A protein surface that mixes oily and charged side chains poses a double problem. A binder must cover the nonpolar parts, yet any polar group it buries along the way loses its water and needs a new partner. The ribosomal silencing factor RsfS from Actinomycetota offered such a surface, spread over strands, helices and loops. All structures and binding changes described here were predicted by computation, not observed.

The target sequence was: MNARGARALDAREHALLAAEAASDKKAVDLIAMNVADQLVVTDYFVIATGTSDRHVATIAEAVERRMRDAGVHCIGREGEREARWILLDFGDVVMHVFQPAEREFYRLDKLWNDAERLALPEEIASPETAGAGAGAPDGE

The starting binder, a helical miniprotein of 81 residues, was: MSEEEAKRAAKVLITILMEVAMQVDSEEDLKKVKEAIKIFSANPELAAKLLEEFRKMSPEERLKKAKEVVKEYKEKLARQQ

The predicted pose of the binder on its target:
């Protein structure tokens, strides 16, 4: 009985759900990284960029709602007041949503460059702008 | 403290250190903060022990403490080799 495989699959599915929710809100530069071997404290980082404080907050809210609908509780939150960098802790997944300046400066993907990138479906990794046509943000 | 509680404390401390990383001006300091993050991730009981101290610190004090942790950890490893 190797629970490691079953547990990793569940965490992987949760990471994909978080990524999908972020993509539905037009998150930029969306990646997911398997950090289970490097960090011990969680299995995946999902990292997204929002273009403004409102966009960052919208992405984070959508991710939390989607995860909650799948039965995954958010057990920790940081950074919501300023929405420059929001962290949502779901246990086996940690969601990071940055504004562009913070994303560029922090370079989380370089920090864990030896972590395996989770292959995101193209429709998630390259989020559609269909929603933008109906209510596209002006000047943001 | 349970293992889960220590891991949660480590995630909070890592978040604090990521905020410090956003405020540092030099690549050298950024590298030290990154090293501290790795240490706390691999040693969640240490993170839990230090979390409340870090919470009380200013950003400048946090950077200094992170550098001390990195130095002490490297010295510990050197003694074991």
């Amino acid at each position: 009985m190797n629970a490691r495989g079953a547990r990793a699959l569940d965490a992987r599915e949760h990471a994909l759900l978080a990524a999908e929710a972020a993509s539905d809100k037009k998150a930029v530069d969306l990646i997911a990284m398997n950090v289970a071997d490097q960090l011990v404290v969680t299995d995946y980082f999902v990292i997204a960029t929002g273009t403004s404080d409102r966009h960052v907050a919208t992405i984070a809210e959508a991710v939390e709602r989607r995860m909650r609908d799948a039965g995954v509780h958010c057990i920790g939150r940081e950074g919501e007041r300023e929405a420059r960098w929001i962290l949502l802790d779901f246990g086996d997944v940690v969601m990071h949503v940055f504004q562009p300046a913070e994303r560029e400066f922090y370079r989380l993907d370089k920090l864990w460059n030896d972590a395996e990138r989770l292959a995101l479906p193209e429709e998630i990794a390259s989020p559609e702008t269909a929603g933008a046509g109906a209510g596209a943000p002006d000047g943001e | 403290m349970s293992e889960e509680e220590a891991k949660r404390a480590a995630k909070v401390l890592i978040t604090i250190l990521m905020e410090v990383a956003m405020q540092v001006d030099s690549e050298e300091d950024l590298k030290k903060v990154k090293e501290a993050i790795k240490i706390f991730s691999a040693n969640p009981e240490l993170a839990a022990k230090l979390l409340e101290e870090f919470r009380k610190m200013s950003p400048e004090e946090r950077l200094k403490k992170a550098k001390e942790v990195v130095k002490e950890y490297k010295e510990k490893l050197a003694r074991q080799q």

This design could not be placed on the target with confidence. Each trial was compared with the parent sequence, meaning the best design up to that point.

In the K11Q and V12F variant, the binder's predicted hold on the target was weaker. These mutations removed a positive charge from the first helix and added an aromatic ring beside it. Neither parent nor variant had a reliable placement, so no contact could explain the loss.

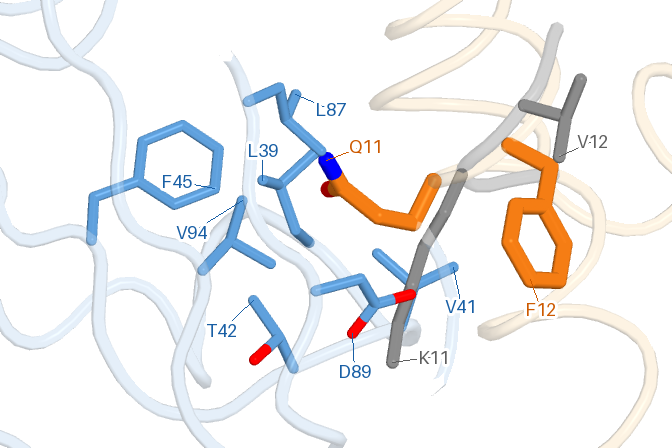
K11Q and V12F near target V41, L87 and D89, with old side chains in gray, new ones in orange and target residues in blue. These views use one predicted model apiece and draw its polar contacts as dashes; the text goes by what most predictions agree on, which may be fewer bonds.

For K11S with S41E, the computed result was weaker binding. The binder exchanged a lysine for a short hydroxyl side chain and gained an acid in its second helix. Its position remained uncertain, and both mutations were discarded.

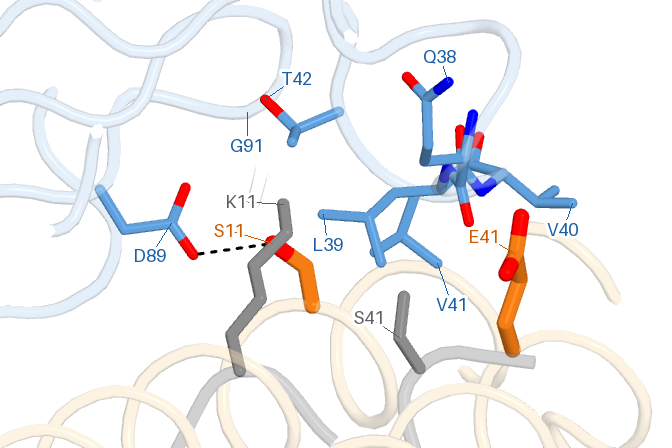
K11S and S41E with target L39, V40, V41 and D89.

The prediction for V12M with T15L was roughly flat. Both mutations put longer nonpolar side chains on the first helix, but the added oily surface produced no defined complex. The starting design remained the parent sequence.

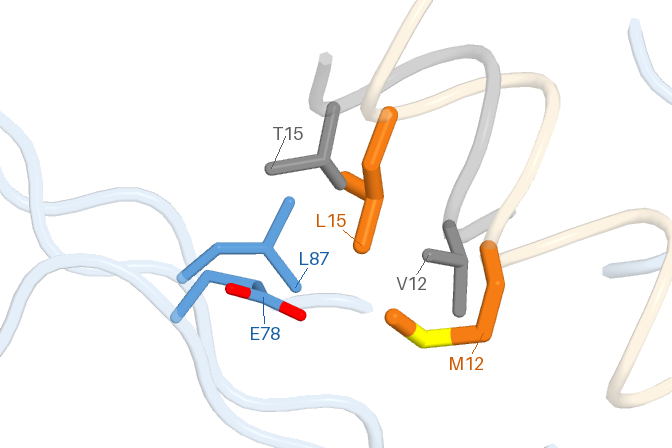
V12M and T15L with target E78 and L87.

When R8H and L30K were applied, predicted binding strengthened greatly, and a well-defined complex appeared. H8, in the binder's first helix, lay against target G76 and D89 and hydrogen-bonded to E78 and D89. Glycine leaves room on a strand's surface, and a compact imidazole plausibly fitted there while reaching the nearby acids. K30, in the second helix, made no lasting contact. Both mutations entered the parent sequence.

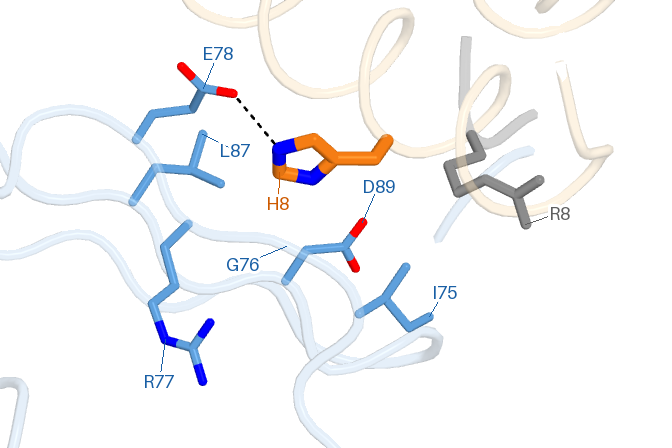
R8H with target G76, E78 and D89.

Swapping in H8N and E19W left a much weaker predicted binder, with no dependable placement. Asparagine can form hydrogen bonds but lacks the ring that had rested on target G76 and D89. Tryptophan added bulk where binder E19 had met target F105 and Y106. Either change could have been responsible.

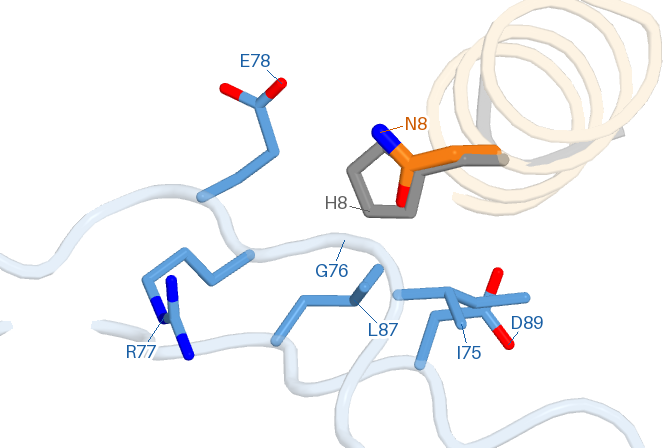
H8N with target G76, E78 and D89.

In the H8R variant, the modelled hold was far weaker, and the defined complex was again lost. This reversal isolated position 8, showing that K30 could not sustain the interface without the histidine. Arginine might seem a natural partner for target E78 and D89, so the preference probably reflected size and hydrogen-bond geometry more than charge.

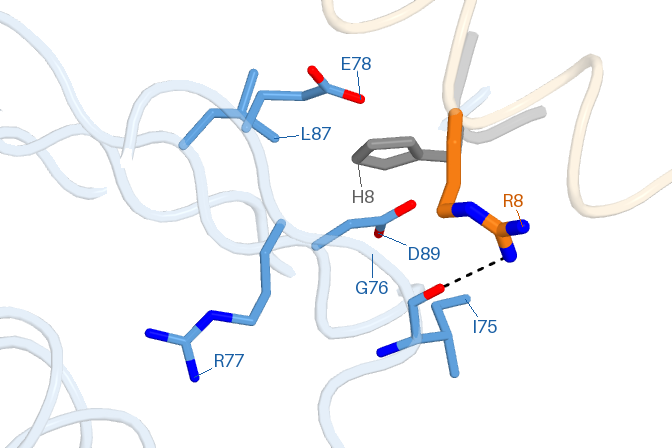
H8R with target G76, E78 and D89.

Computation gave tighter binding for T15A. Threonine, midway along the first helix, had touched target W85, H96 and L108. Alanine touched only W85, while binder M22 gained a contact with target Y106. Removing a branched, partly polar side chain may have let the helix settle more comfortably, and alanine also favors helical structure. A15 was carried forward.

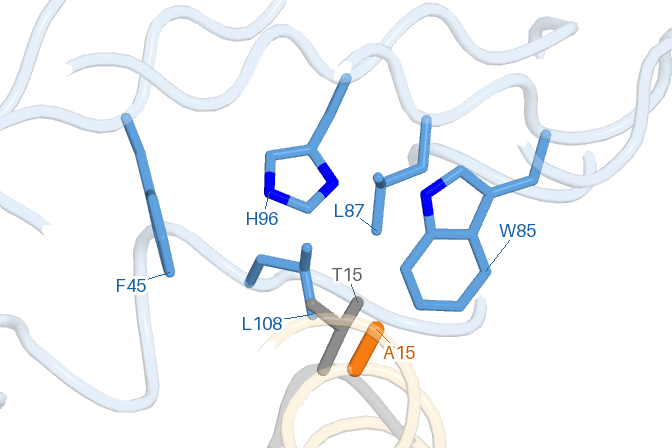
T15A with target W85, H96 and L108.

The call for K11T with S41I was a steep fall in predicted binding. In the parent sequence, binder K11 had lain along target V41, D89 and V94, formed a salt bridge with D89, and hydrogen-bonded to the backbone of V41 and G91. Binder S41 had touched target L39 and hydrogen-bonded to the backbone of V40 and V41. Threonine lacked the lysine's reach and charge, and isoleucine lacked the serine's hydroxyl. With both changed, the binder had no reliable placement.

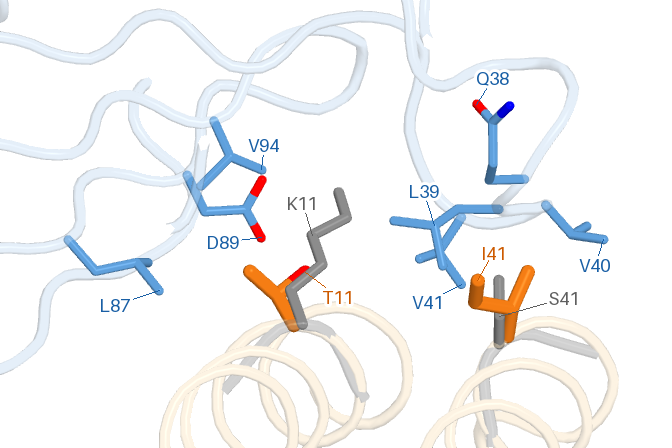
K11T and S41I, laid onto the earlier design's pose, with target L39, V40, V41 and D89.

With K11M and R55M applied, binding was expected to weaken sharply. Methionine at position 11 kept nonpolar contact with target V41 and V94 and reached F45, but lost the lysine's salt bridge and hydrogen bonds. In the third helix, R55M removed a salt bridge to target E78. Binder H8 gained a hydrogen bond to E78, and A21 lost contact with target L111. Nonpolar contact apparently could not replace the charged pairings, although the two losses were not separated.

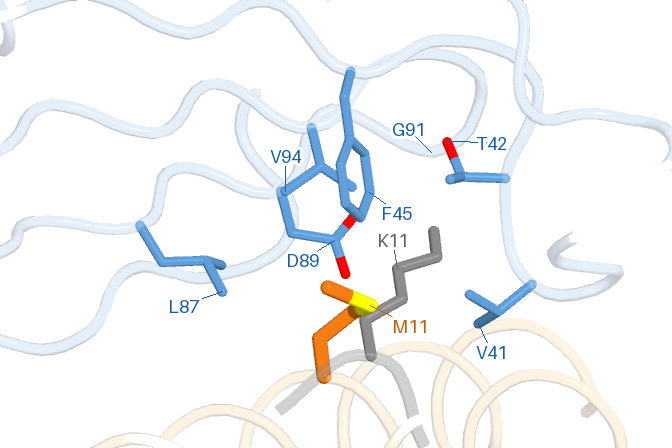
K11M with target V41, F45, D89 and V94.

Introducing E19K and E27D made for a stronger predicted binder. E19, in the first helix, had rested against target Y106, whereas K19 touched F105 and formed a salt bridge with E102. Binder K7 also gained contact with target V41, and M22 shifted from Y106 to F105. Neither residue at position 27 contacted the target consistently, which made the new charge pair the likelier, though unproven, explanation. Both mutations were kept.

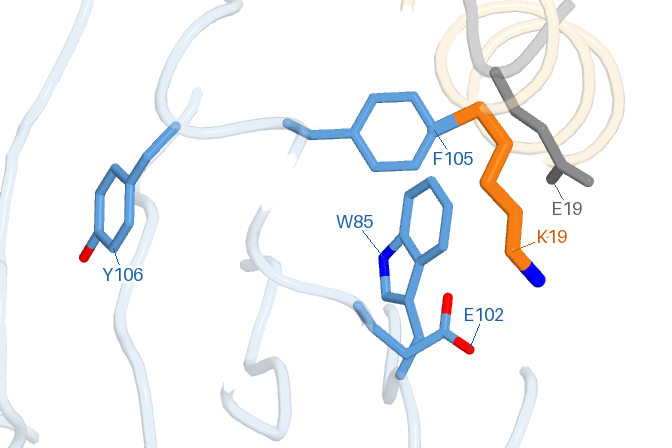
E19K with target E102, F105 and Y106.

In the M18V and S41L variant, the predicted hold was much weaker and the placement became uncertain. Binder M18 had reached from the first helix into a hydrophobic cluster of target F45, L108 and W112, which a short, branched valine would struggle to fill. Leucine at position 41 could not reproduce the serine's hydrogen bonds to the target backbone. Either defect might have sufficed.

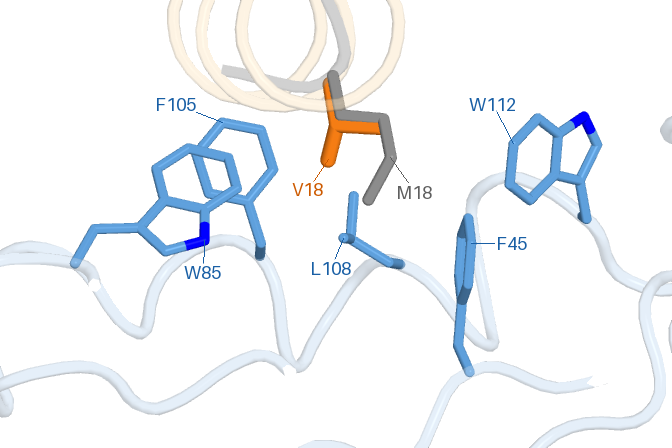
M18V, laid onto the earlier design's pose, with target F45, L108 and W112.

For A15S with K19E, computed binding was far weaker. Serine still touched target W85 but brought a hydroxyl to an aromatic surface. Glutamate at position 19 lost the salt bridge to target E102 and the contact with F105, instead meeting W85 and Y106 and hydrogen-bonding to the latter. Earlier parent sequences had tolerated E19, so the serine may well have shared in the cost.

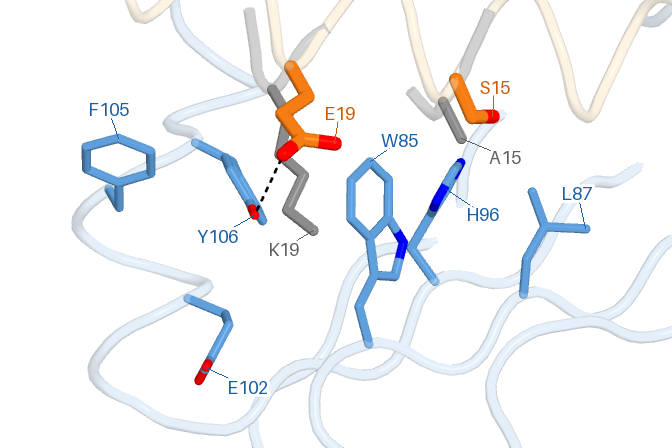
A15S and K19E with target W85, E102 and Y106.

Predicted binding for M22A with K30A was essentially level. Binder M22, late in the first helix, had contacted target F105, R107 and L111, and alanine retained only R107. Position 30 merely grazed L111 before and after. Meanwhile, binder D27 formed a salt bridge with target K110, and K34 met W112 and paired with D114. These gains may have offset the lost methionine contacts. The parent sequence was retained.

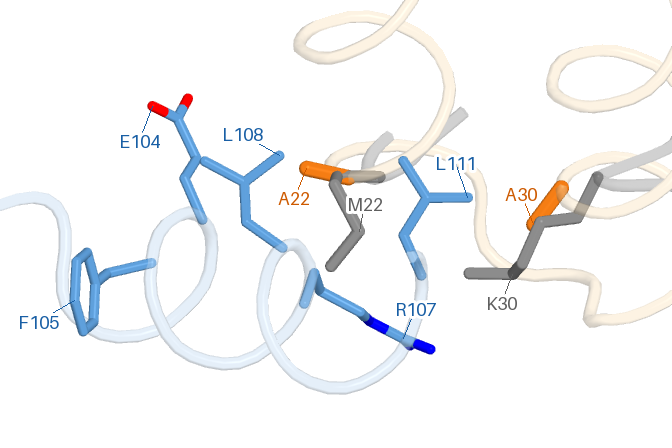
M22A and K30A with target F105, R107 and L111.

When H8R and K19E were combined, modelled binding weakened drastically and no reliable complex remained. The binder gave up both the histidine's fit against target G76 and D89 and the lysine's salt bridge to E102. The result agreed with the earlier effect of H8R alone, so it revealed little about position 19.

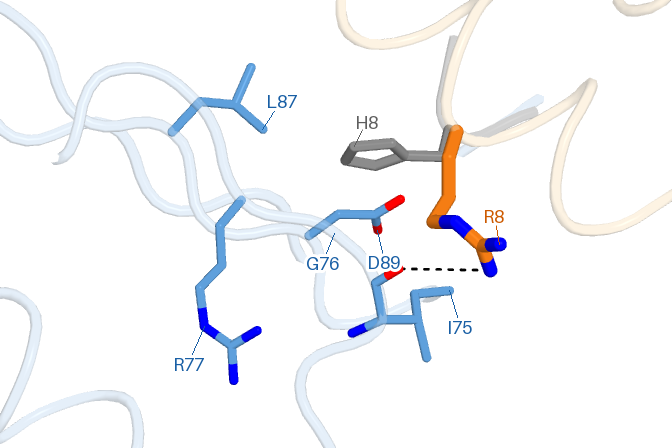
H8R with target G76 and D89.

Swapping in K30M and K38I, both in the second helix, gave a stronger predicted binder. Where K30 had only brushed target L111, methionine lay against R107, K110 and L111. An uncharged, flexible chain suits a leucine flanked by basic residues, since it can cover their hydrocarbon stems without repulsion. Position 38 remained at the fringe of target Q38, so M30 was the more plausible contributor, although it was not tested alone.

Contacts also shifted elsewhere. Binder M18 traded target L108 for H96, M22 gained E104, both K19 and M22 left F105, and the backbone of binder V24 hydrogen-bonded to target R107. Both mutations joined the parent sequence.

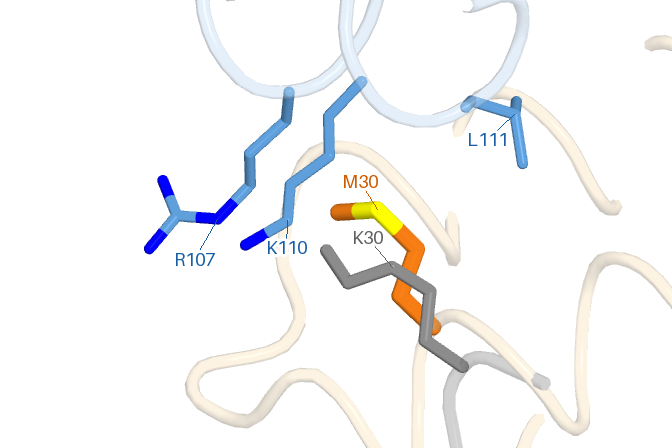
K30M with target R107, K110 and L111.

In the K11R and S41T variant, the predicted hold was weaker. Arginine preserved the lysine's salt bridge to target D89 and its backbone hydrogen bonds, and added contact with G91. Threonine likewise preserved the serine's interactions with target L39, V40 and V41. Binder E4 lost target I75, but H8 gained it, and A15 and I38 also picked up contacts. These changes did not explain the decline, though the bulkier side chains may have fitted less comfortably.

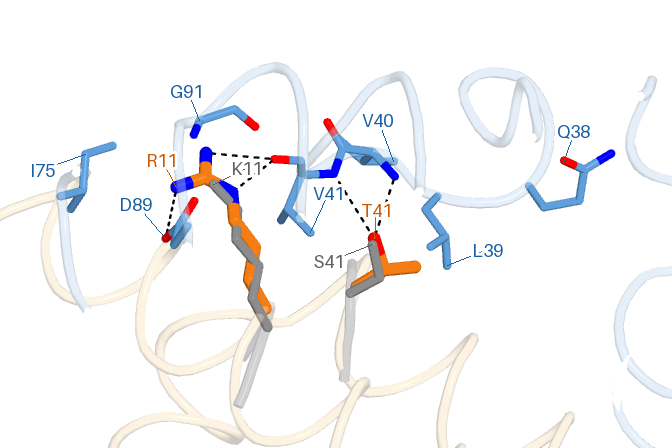
K11R and S41T with target V40, V41, D89 and G91.

The computed result for A42I was practically unaltered binding. Like alanine, isoleucine at this second-helix position only skimmed target V40. The extra hydrocarbon apparently found little to cover, and the mutation was not adopted.

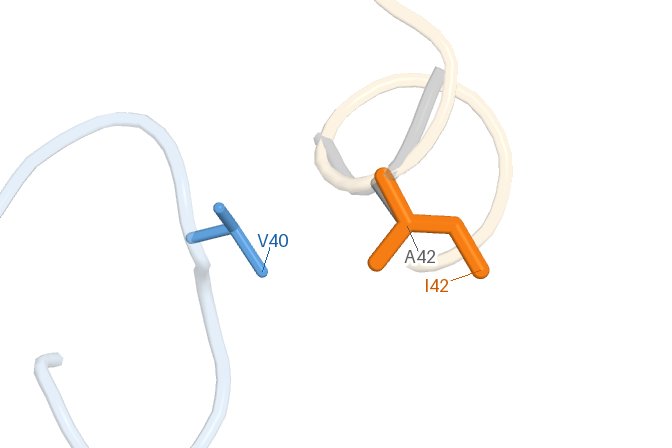
A42I with target V40.

For V12I, the prediction was also about flat. Both side chains rested against target E78 from the first helix, and the additional carbon found no new partner. Valine stayed.

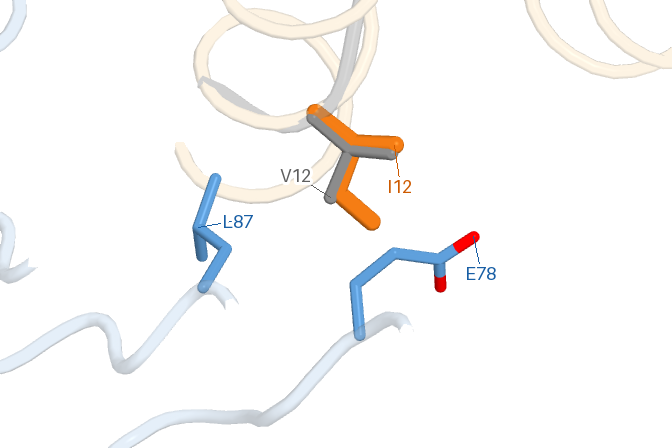
V12I with target E78 and L87.

The best design overall was therefore the one produced by K30M and K38I. It carried R8H, T15A, E19K, E27D, L30M and K38I relative to the start, had a confidently modelled interface, and was predicted to bind far better.

Its sequence was: MSEEEAKHAAKVLIAILMKVAMQVDSDEDMKKVKEAIIIFSANPELAAKLLEEFRKMSPEERLKKAKEVVKEYKEKLARQQ

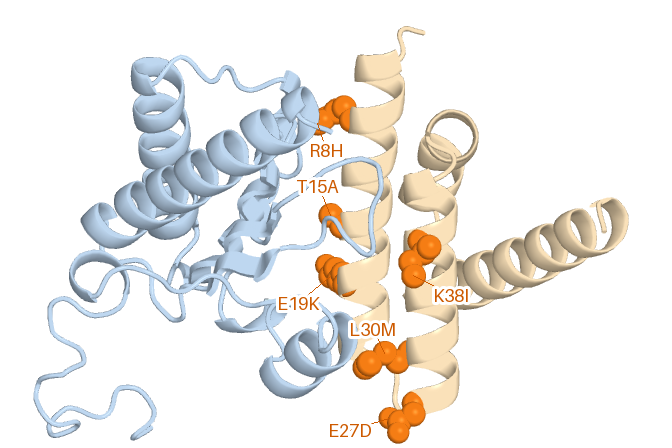
The final complex, with the target in pale blue, the binder in pale orange and side chains that differ from the start as orange spheres.

The predictions favored a binder that matched the target's polar groups closely while covering the hydrophobic surface between them. The clearest single preference was histidine at binder position 8, against target G76 and D89. Lysine at 11 paired with D89 and the backbone of target V41 and G91, while serine at 41 bonded to the backbone of V40 and V41. These two positions were only changed alongside other mutations, but no such variant matched its parent.

At the center, the predictions favored a small, nonpolar alanine at binder position 15 against target W85. The best design also placed a long methionine at 18 among target F45, H96, L111 and W112, and another at 30 against R107, K110 and L111. Around these, binder K19, D25, D27, K34 and R55 formed salt bridges with target E102, R107, K110, D114 and E78, respectively.

The predictions argued against arginine at position 8 and, less directly, against hydroxyl groups at 15, a short side chain at 18, and nonpolar replacements for K11 or S41. Extra hydrocarbon at 12 or 42 brought no clear predicted benefit.